# Editing a nanobody against a Lactococcus DUF1048 protein

The target is a DUF1048 domain-containing protein from Lactococcus: MKFKEIIEEKKEWYALQNAVKKLPKDYGIVYKEIQRYFFKIGVSDLQVLGELLAIFEEGVKRNQAVLDVTGKDVAAFSDSLLDQEENFDK

The starting nanobody, numbered sequentially along its chain: ELQLVESGGGLVQAGGSLTVSCAASAFTLRFYIMHWSRQAPGKERELVATIRRSGRTRYADTVKGRFTISRDNAKNTLYLQMNSLKPEDTAMYYCARSYVWSLDDAYWGQGTQVTVSG

Backbone model:
């Protein structure tokens, strides 16, 4: 990874974290919990974290509670954001 | 109000093509897992195709290579392009929204009928 690419990735990270700080408290707590889970299982893709932010920002815009955005099973929601090979759930 | 409205169904000859659409209201379609399912008379509902939030797709073996799920985020609309249609594709086609892989908590549209003759 070239030096410029490392700097751009770092800028994207800080921009993401700044946007997360602006979320309402309930959204921020759930976002950070999901982010911590992803890091724990080895997922560090800024694209996935950015997608999570976009989903949460839409929920805030629509005045939804965070669990109305994720559904009741936040762990299953988190896993559904990962682009992994799976069988269809019948 | 939350709505999924399917349209574009109809009668088509075997070997023909048809596109069905699902217009979403009151939510942003690309932020959910979206599905097409179908139900033929006397049979259980069958999952046909899924598009993930990432845009990655999966298909039932019975439709692979013939059907394509897609979405147009600007129109907030889900599509199913059906080619090389067979009489066994005759069914009511439903779109669904889910938060997760399971359809237990899915929100369903009312369906659009596709009838393949010949």
């Amino acid at each position: 990874m070239k030096f410029k690419e490392i700097i751009e990735e770092k800028k994207e990270w800080y921009a993401l974290q700044n946007a997360v700080k602006k979320l309402p408290k309930d959204y921020g707590i759930v976002y950070k919990e999901i982010q911590r889970y992803f890091f724990k299982i080895g997922v560090s893709d800024l694209q996935v974290l950015g997608e999570l932010l976009a989903i949460f920002e839409e929920g805030v815009k629509r005045n939804q509670a965070v669990l109305d955005v994720t559904g009741k099973d936040v762990a299953a929601f988190s896993d559904s954001l990962l682009d992994q090979e799976e069988n269809f759930d019948k | 109000e939350l709505q999924l409205v399917e349209s574009g169904g109809g009668l088509v000859q075997a070997g023909g093509s048809l596109t069905v659409s699902c217009a979403a209201s009151a939510f942003t379609l690309r932020f959910y897992i979206m599905h097409w399912s179908r139900q033929a008379p006397g049979k259980e509902r069958e999952l046909v195709a899924t598009i993930r939030r990432s845009g990655r797709t999966r298909y039932a073996d019975t439709v692979k290579g013939r059907f394509t799920i897609s979405r147009d985020n600007a129109k907030n609309t889900l599509y199913l392009q059906m080619n090389s249609l067979k009489p066994e594709d005759t069914a009511m086609y439903y779109c669904a929204r889910s938060y997760v892989w399971s359809l237990d908590d899915a929100y369903w549209g009312q369906g659009t009928q596709v009838t393949v003759s010949g």

All structures and binding effects here are computed predictions, not measurements.

## The binder's CDR loops and their edges

Round 1 changes Leu103 to Lys in the binder's CDR3, where the leucine has no consistent contact with the target. Computed binding goes down sharply, and the model cannot place the variant with confidence. Target contacts don't explain the drop. The starting design remains the template, meaning the best design so far, on which each round builds.

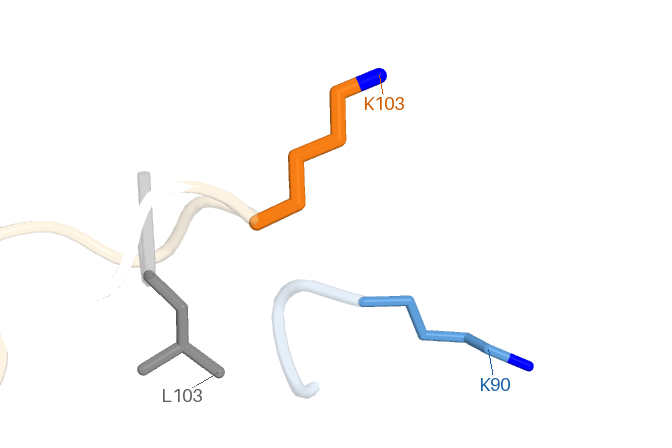
Leu103 to Lys, overlaid on the template's pose near target Lys90, with the old side chain gray, the new one orange and target residues blue. Only one of the repeated predictions is pictured each time, with dashes for its possible hydrogen bonds; the discussion ignores those that don't recur across predictions.

Round 2 edits Arg53 to Leu in CDR2. The arginine lies against the target's Phe77 and Leu81 and hydrogen-bonds to its Ser80. The variant comes out behind in the prediction, with no reliable placement. Leucine is hydrophobic enough for this patch, but it probably misses arginine's reach and polar tip.

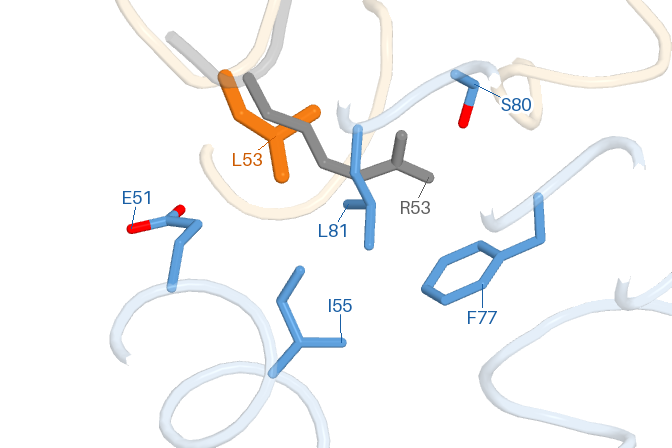
Arg53 to Leu, overlaid on the template's pose beside target Phe77, Ser80 and Leu81.

In round 3 the edit is Thr50 to Ala, at a CDR2 position touching the target's Phe88. This is a poorer predicted binder, and how it would sit is uncertain. Alanine may be too small to meet the aromatic ring.

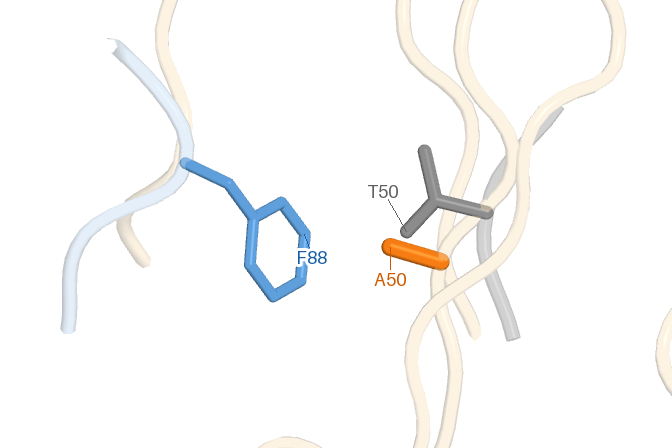
Thr50 to Ala, with target Phe88.

Round 4 pairs Phe27 to Tyr in CDR1 with Arg58 to Ser in CDR2. The phenylalanine only grazes the target's Arg62, while the arginine rests on target Phe88. Together the edits are expected to hurt. No dependable arrangement of the complex emerges, and their effects cannot be separated.

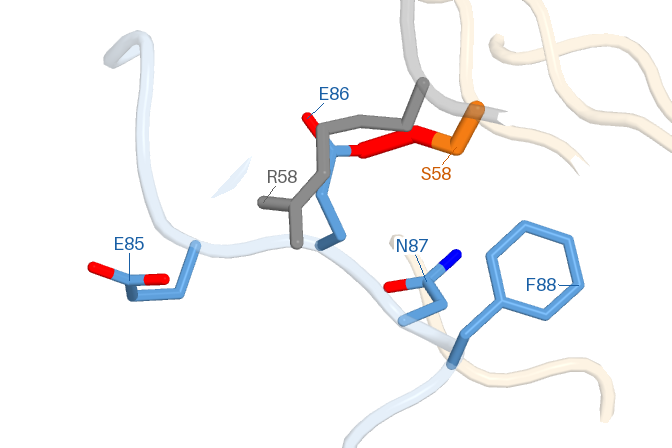
Arg58 to Ser, with target Glu85, Glu86, Asn87 and Phe88.

## CDR3 at the target's loop and helix, and the CDR1 rim

Round 5 changes Tyr99 to His. This CDR3 tyrosine lies along the target from Asp68 to Gly71 and hydrogen-bonds to the backbone of target Asp68, while its own backbone bonds to target Ser80. By the model, the variant is far less likely to bind, and its position is unresolved. The shorter histidine may be unable to reproduce the tyrosine's contacts while still taking up room.

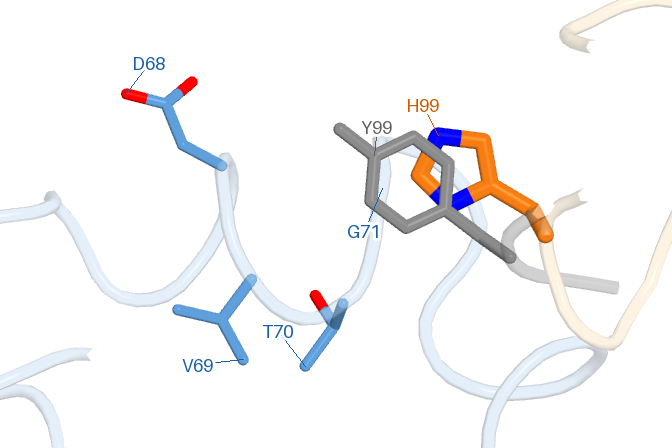
Tyr99 to His, overlaid on the template's pose along target Asp68 to Gly71.

Round 6 edits Val100 to Thr, where the valine sits against the target's helical Ala76 and Phe77. Computed binding goes up, and the variant becomes the template. Threonine keeps the same partners, and the binder's Arg52 gains a hydrogen bond to the backbone of target Asp83. Its valine-like branched shape probably preserves the fit, though the local contacts don't explain the gain.

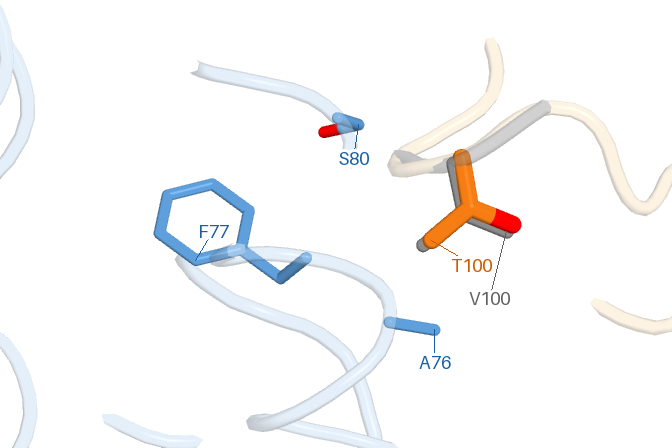
Val100 to Thr, with target Ala76, Phe77 and Ser80.

Round 7 tries Tyr99 to Pro, replacing the ring that spans target Asp68 to Gly71. It comes out ahead in the prediction and is carried forward. Proline touches target Thr70 and keeps the backbone bond to target Ser80. The binder's Asp105 now meets target Gly71 and bonds to the backbone of target Lys72, and binder Thr28 adds a backbone bond to target Glu58. In exchange, binder Leu47 leaves target Phe88, and binder Arg52 loses its bonds to the target's backbone. A compact residue may let the rest of CDR3 settle closer.

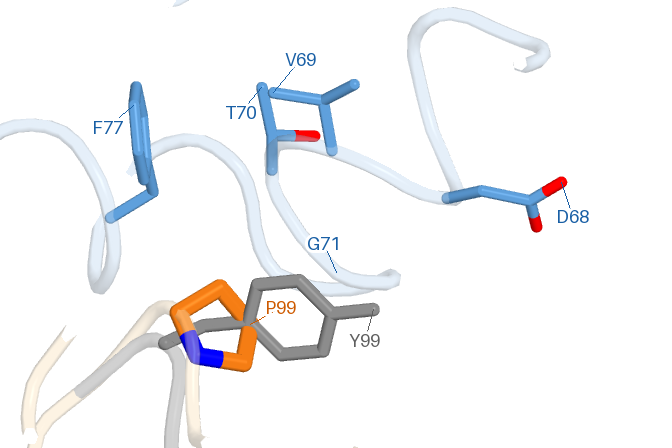
Tyr99 to Pro, with target Asp68 to Gly71 and Phe77.

Round 8 changes Thr100 to Met, at the contact with target Ala76 and Phe77. The result is a much poorer predicted binder that the model cannot dock convincingly. A site that accepts valine and threonine may lack room for a longer chain.

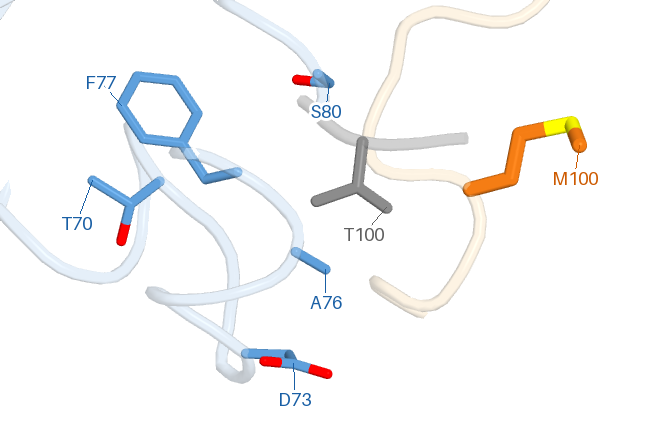
Thr100 to Met, overlaid on the template's pose near target Thr70, Ala76 and Phe77.

Round 9 edits Ala26 to Gly in CDR1. In the current template, the alanine just brushes the target's Arg62. Computed binding goes down steeply, leaving no trustworthy pose. So faint a contact hardly accounts for that, but glycine's flexibility could unsettle the loop.

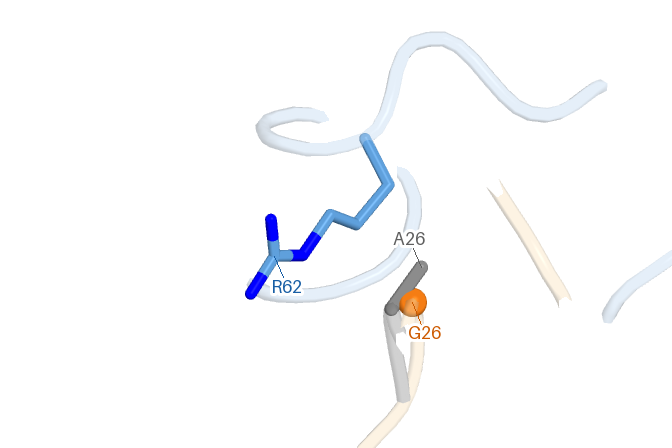
Ala26 to Gly, overlaid on the template's pose beside target Arg62.

In round 10 the edit is Pro99 to Leu, where proline touches target Thr70 and bonds through its backbone to target Ser80. This is expected to hurt badly. The backbone bond survives, and binder Arg53 gains a bond to that serine's backbone. However, the Thr70 contact goes, and binder Asp105 loses its hold on target Gly71 and Lys72, including a salt bridge. Leucine may push this part of CDR3 away.

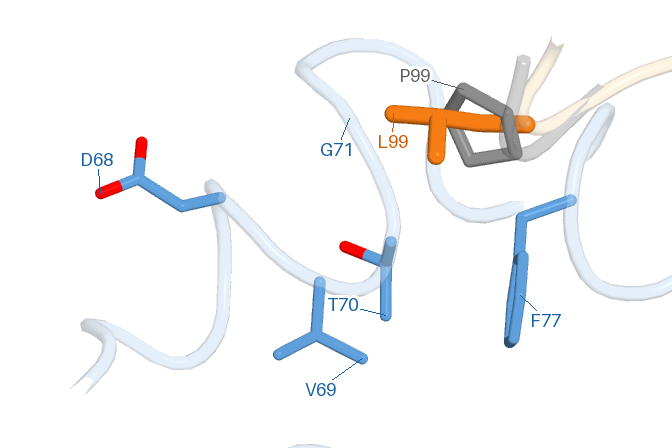
Pro99 to Leu, with target Asp68 to Gly71 and Phe77.

## Polar contacts across the interface

Round 11 combines Thr28 to Tyr with Arg58 to Tyr. The threonine hydrogen-bonds to the target's Glu58. The arginine lies on target Phe88, bonds to its backbone and forms a salt bridge with target Asp89. The pair comes out behind in the prediction. The tyrosines still touch target Glu58 and Phe88, respectively, but the polar links disappear, and binder Thr50 parts from Phe88. Aromatic bulk seems a poor substitute for those links, though neither edit can be blamed alone.

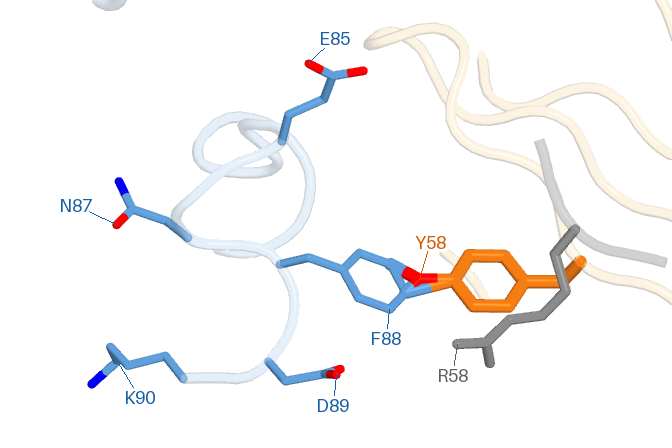
Arg58 to Tyr, with target Asn87, Phe88 and Asp89.

Round 12 makes two edits, Arg52 to His and Pro99 to Ser. The arginine rests against target Asp83 in a salt bridge, and the proline contacts target Thr70 and Ser80. This is a better predicted binder, so both edits join Thr100 in the template.

His52 hydrogen-bonds to the backbone of target Ser80. Ser99 keeps proline's contacts and adds a hydrogen bond to the backbone of target Val69. Elsewhere in the binder, Thr28 settles against target Glu58, Tyr32 meets target Val69 and Arg97 bonds to the backbone of target Asp68, while Asp105 gives up its salt bridge to target Lys72. The new contacts may outweigh the lost charge pairs, but the credit belongs to the edits jointly.

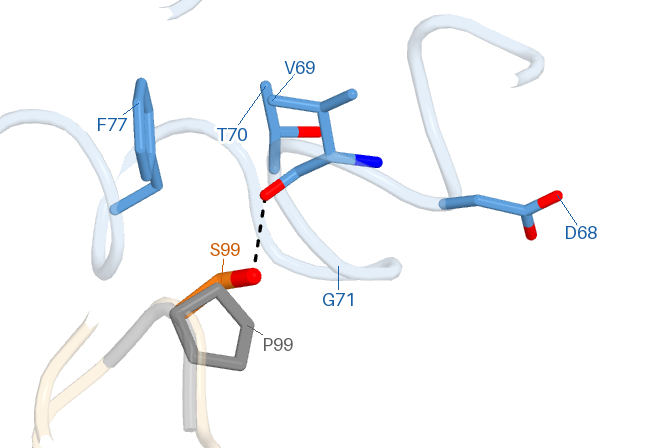
Pro99 to Ser, with target Asp68 to Gly71 and Phe77.

## The binder's aromatic residues and the site around target Val69

Round 13 tests Phe27 to Tyr alone. The phenylalanine makes only glancing contact with target Glu58 and Arg62. Computed binding goes down. The tyrosine reaches target Gln64 and the backbone of binder Ser25 bonds to target Arg62, but binder Tyr32 comes off target Val69. The added hydroxyl may draw CDR1 into a less useful position.

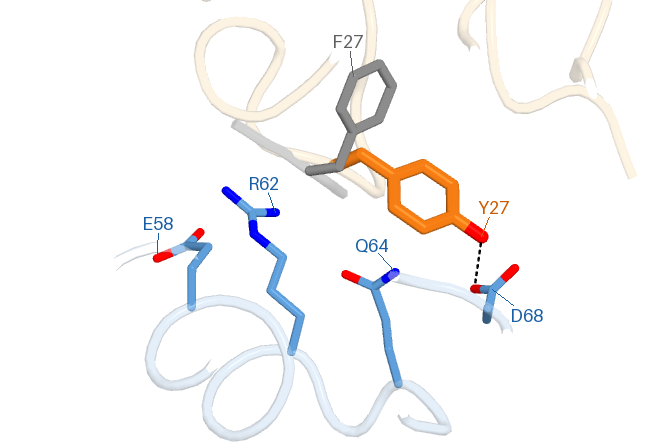
Phe27 to Tyr, with target Glu58, Arg62, Gln64 and Asp68.

Round 14 pairs Arg56 to Ser with Ser99 to Leu. The arginine forms a salt bridge with target Asp83, and Ser99 engages target Val69, Thr70 and Ser80. The variant comes out far behind in the prediction. The binder shifts, with Ser56 hydrogen-bonded to target Asp83 and Leu99 keeping only its backbone bond to target Ser80. The contacts that binder Thr28, Tyr32 and Arg97 gained in round 12 vanish. Round 10 makes leucine a suspect, though the lost salt bridge could also matter.

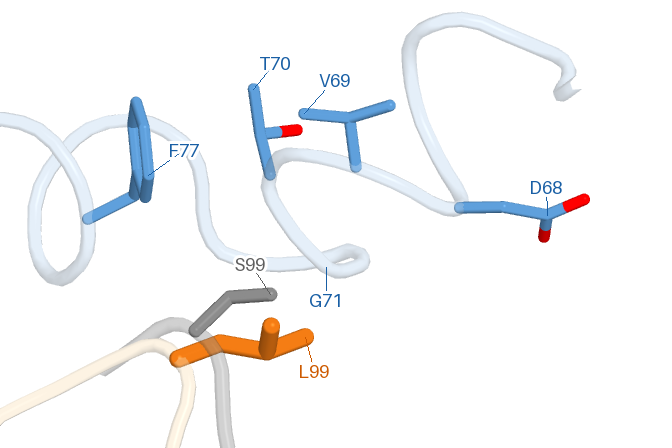
Ser99 to Leu, with target Asp68 to Gly71 and Phe77.

Round 15 changes Tyr32 to Trp, at the CDR1 contact with target Val69. By the model, this variant is much less likely to bind. Tryptophan finds no lasting partner, and the binder moves: its Thr28 trades target Glu58 for Gln64, and its Phe31 slides from target Ala54 toward Gly59 and Arg62. The larger ring probably cannot fit where tyrosine does.

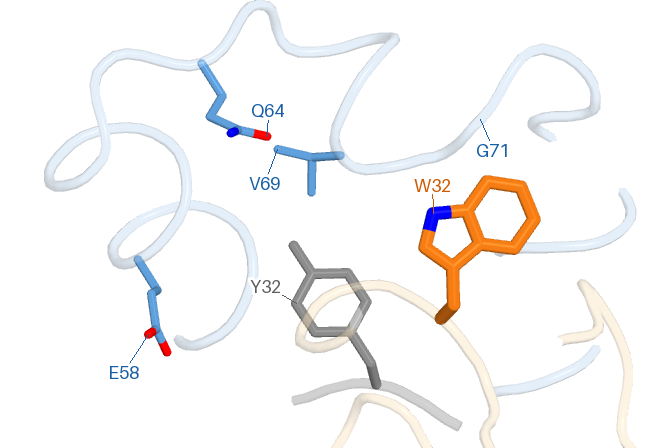
Tyr32 to Trp, with target Glu58, Gln64, Val69 and Gly71.

Round 16 edits Trp101 to Ser in CDR3, where the tryptophan presses against target Ser80. Computed binding goes down by a wide margin. The new serine merely skims target Glu85, and binder Arg56 gains a bond to the backbone of target Gln84. Neither appears to replace the broad surface of the ring.

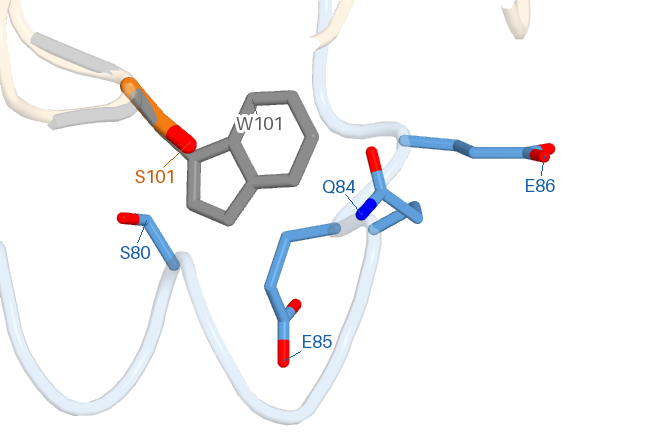
Trp101 to Ser, with target Ser80, Gln84, Glu85 and Glu86.

Round 17 changes Ser99 to Tyr, putting the starting residue where serine bonds to the backbone of target Val69. The variant is a far poorer predicted binder. Tyrosine regains its original contacts, but its binder neighbors lose theirs: Tyr32 with target Val69, Arg97 with target Asp68, and Thr100 with target Phe77. A side chain can apparently be well connected itself while crowding out others.

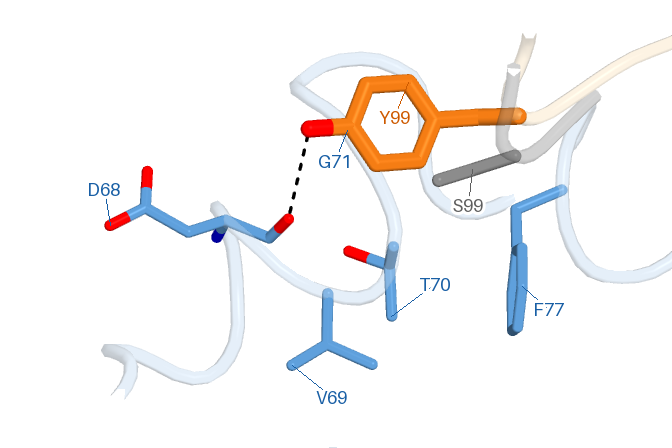
Ser99 to Tyr, with target Asp68 to Gly71 and Phe77.

Round 18 tries Ser99 to Asn, again at the contact with target Val69, Thr70 and Ser80. The edit is expected to hurt, though less than tyrosine. Asparagine bonds to the backbone of target Asp68 and Val69, touches target Thr70 and Gly71, and keeps the link to Ser80. Yet binder Tyr32 and Arg97 again lose their partners, and binder Asp105 loses its bond to target Lys72. Even this modest extra bulk seems to displace the neighbors.

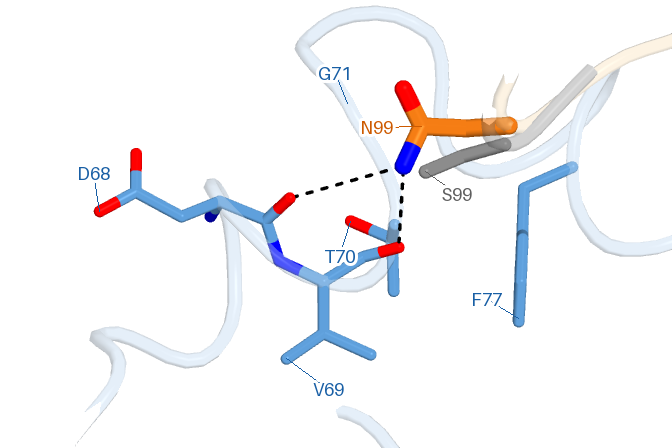
Ser99 to Asn, with target Asp68 to Gly71 and Phe77.

## The whole interface

The best design is the template from round 12. It differs from the start by Arg52 to His, Tyr99 to Ser and Val100 to Thr, and comes out far ahead of it in the prediction, with a confidently modelled interface.

Its sequence is: ELQLVESGGGLVQAGGSLTVSCAASAFTLRFYIMHWSRQAPGKERELVATIHRSGRTRYADTVKGRFTISRDNAKNTLYLQMNSLKPEDTAMYYCARSSTWSLDDAYWGQGTQVTVSG

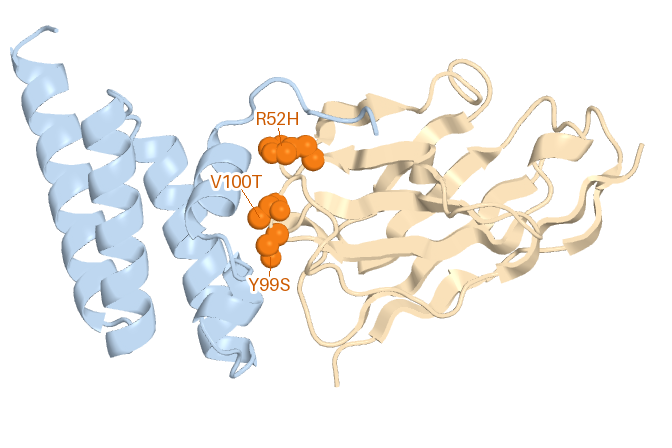
The final complex, with the target pale blue, the binder pale orange and the side chains that differ from the start as orange spheres.

Against this target, the predictions favor a close-fitting CDR3. Binder position 99 does best with a compact residue: proline or, alongside His52, a serine that bonds to the target's backbone. That seems to leave room for the binder's Tyr32, Arg97 and Asp105 to engage the target from Asp68 to Lys72. Position 100 favors short, branched threonine against target Ala76 and Phe77, and position 101 a broad tryptophan over target Ser80.

In CDR2, the favored design has His52 bonding to the backbone of target Ser80, a long Arg53 across target Phe77 and Leu81, and Ser54 and Arg56 as polar partners for target Asp83. In CDR1, it has Thr28 hydrogen-bonding to target Glu58 and an aromatic Phe31 on target Ala54, Ile55 and Glu58.

The predictions argue against histidine, leucine, tyrosine or asparagine at binder position 99, extra bulk at 27, 32 or 100, and smaller residues at 50, 53 or 101. They also disfavor glycine at 26 and lysine at 103, even though those positions make little contact with the target.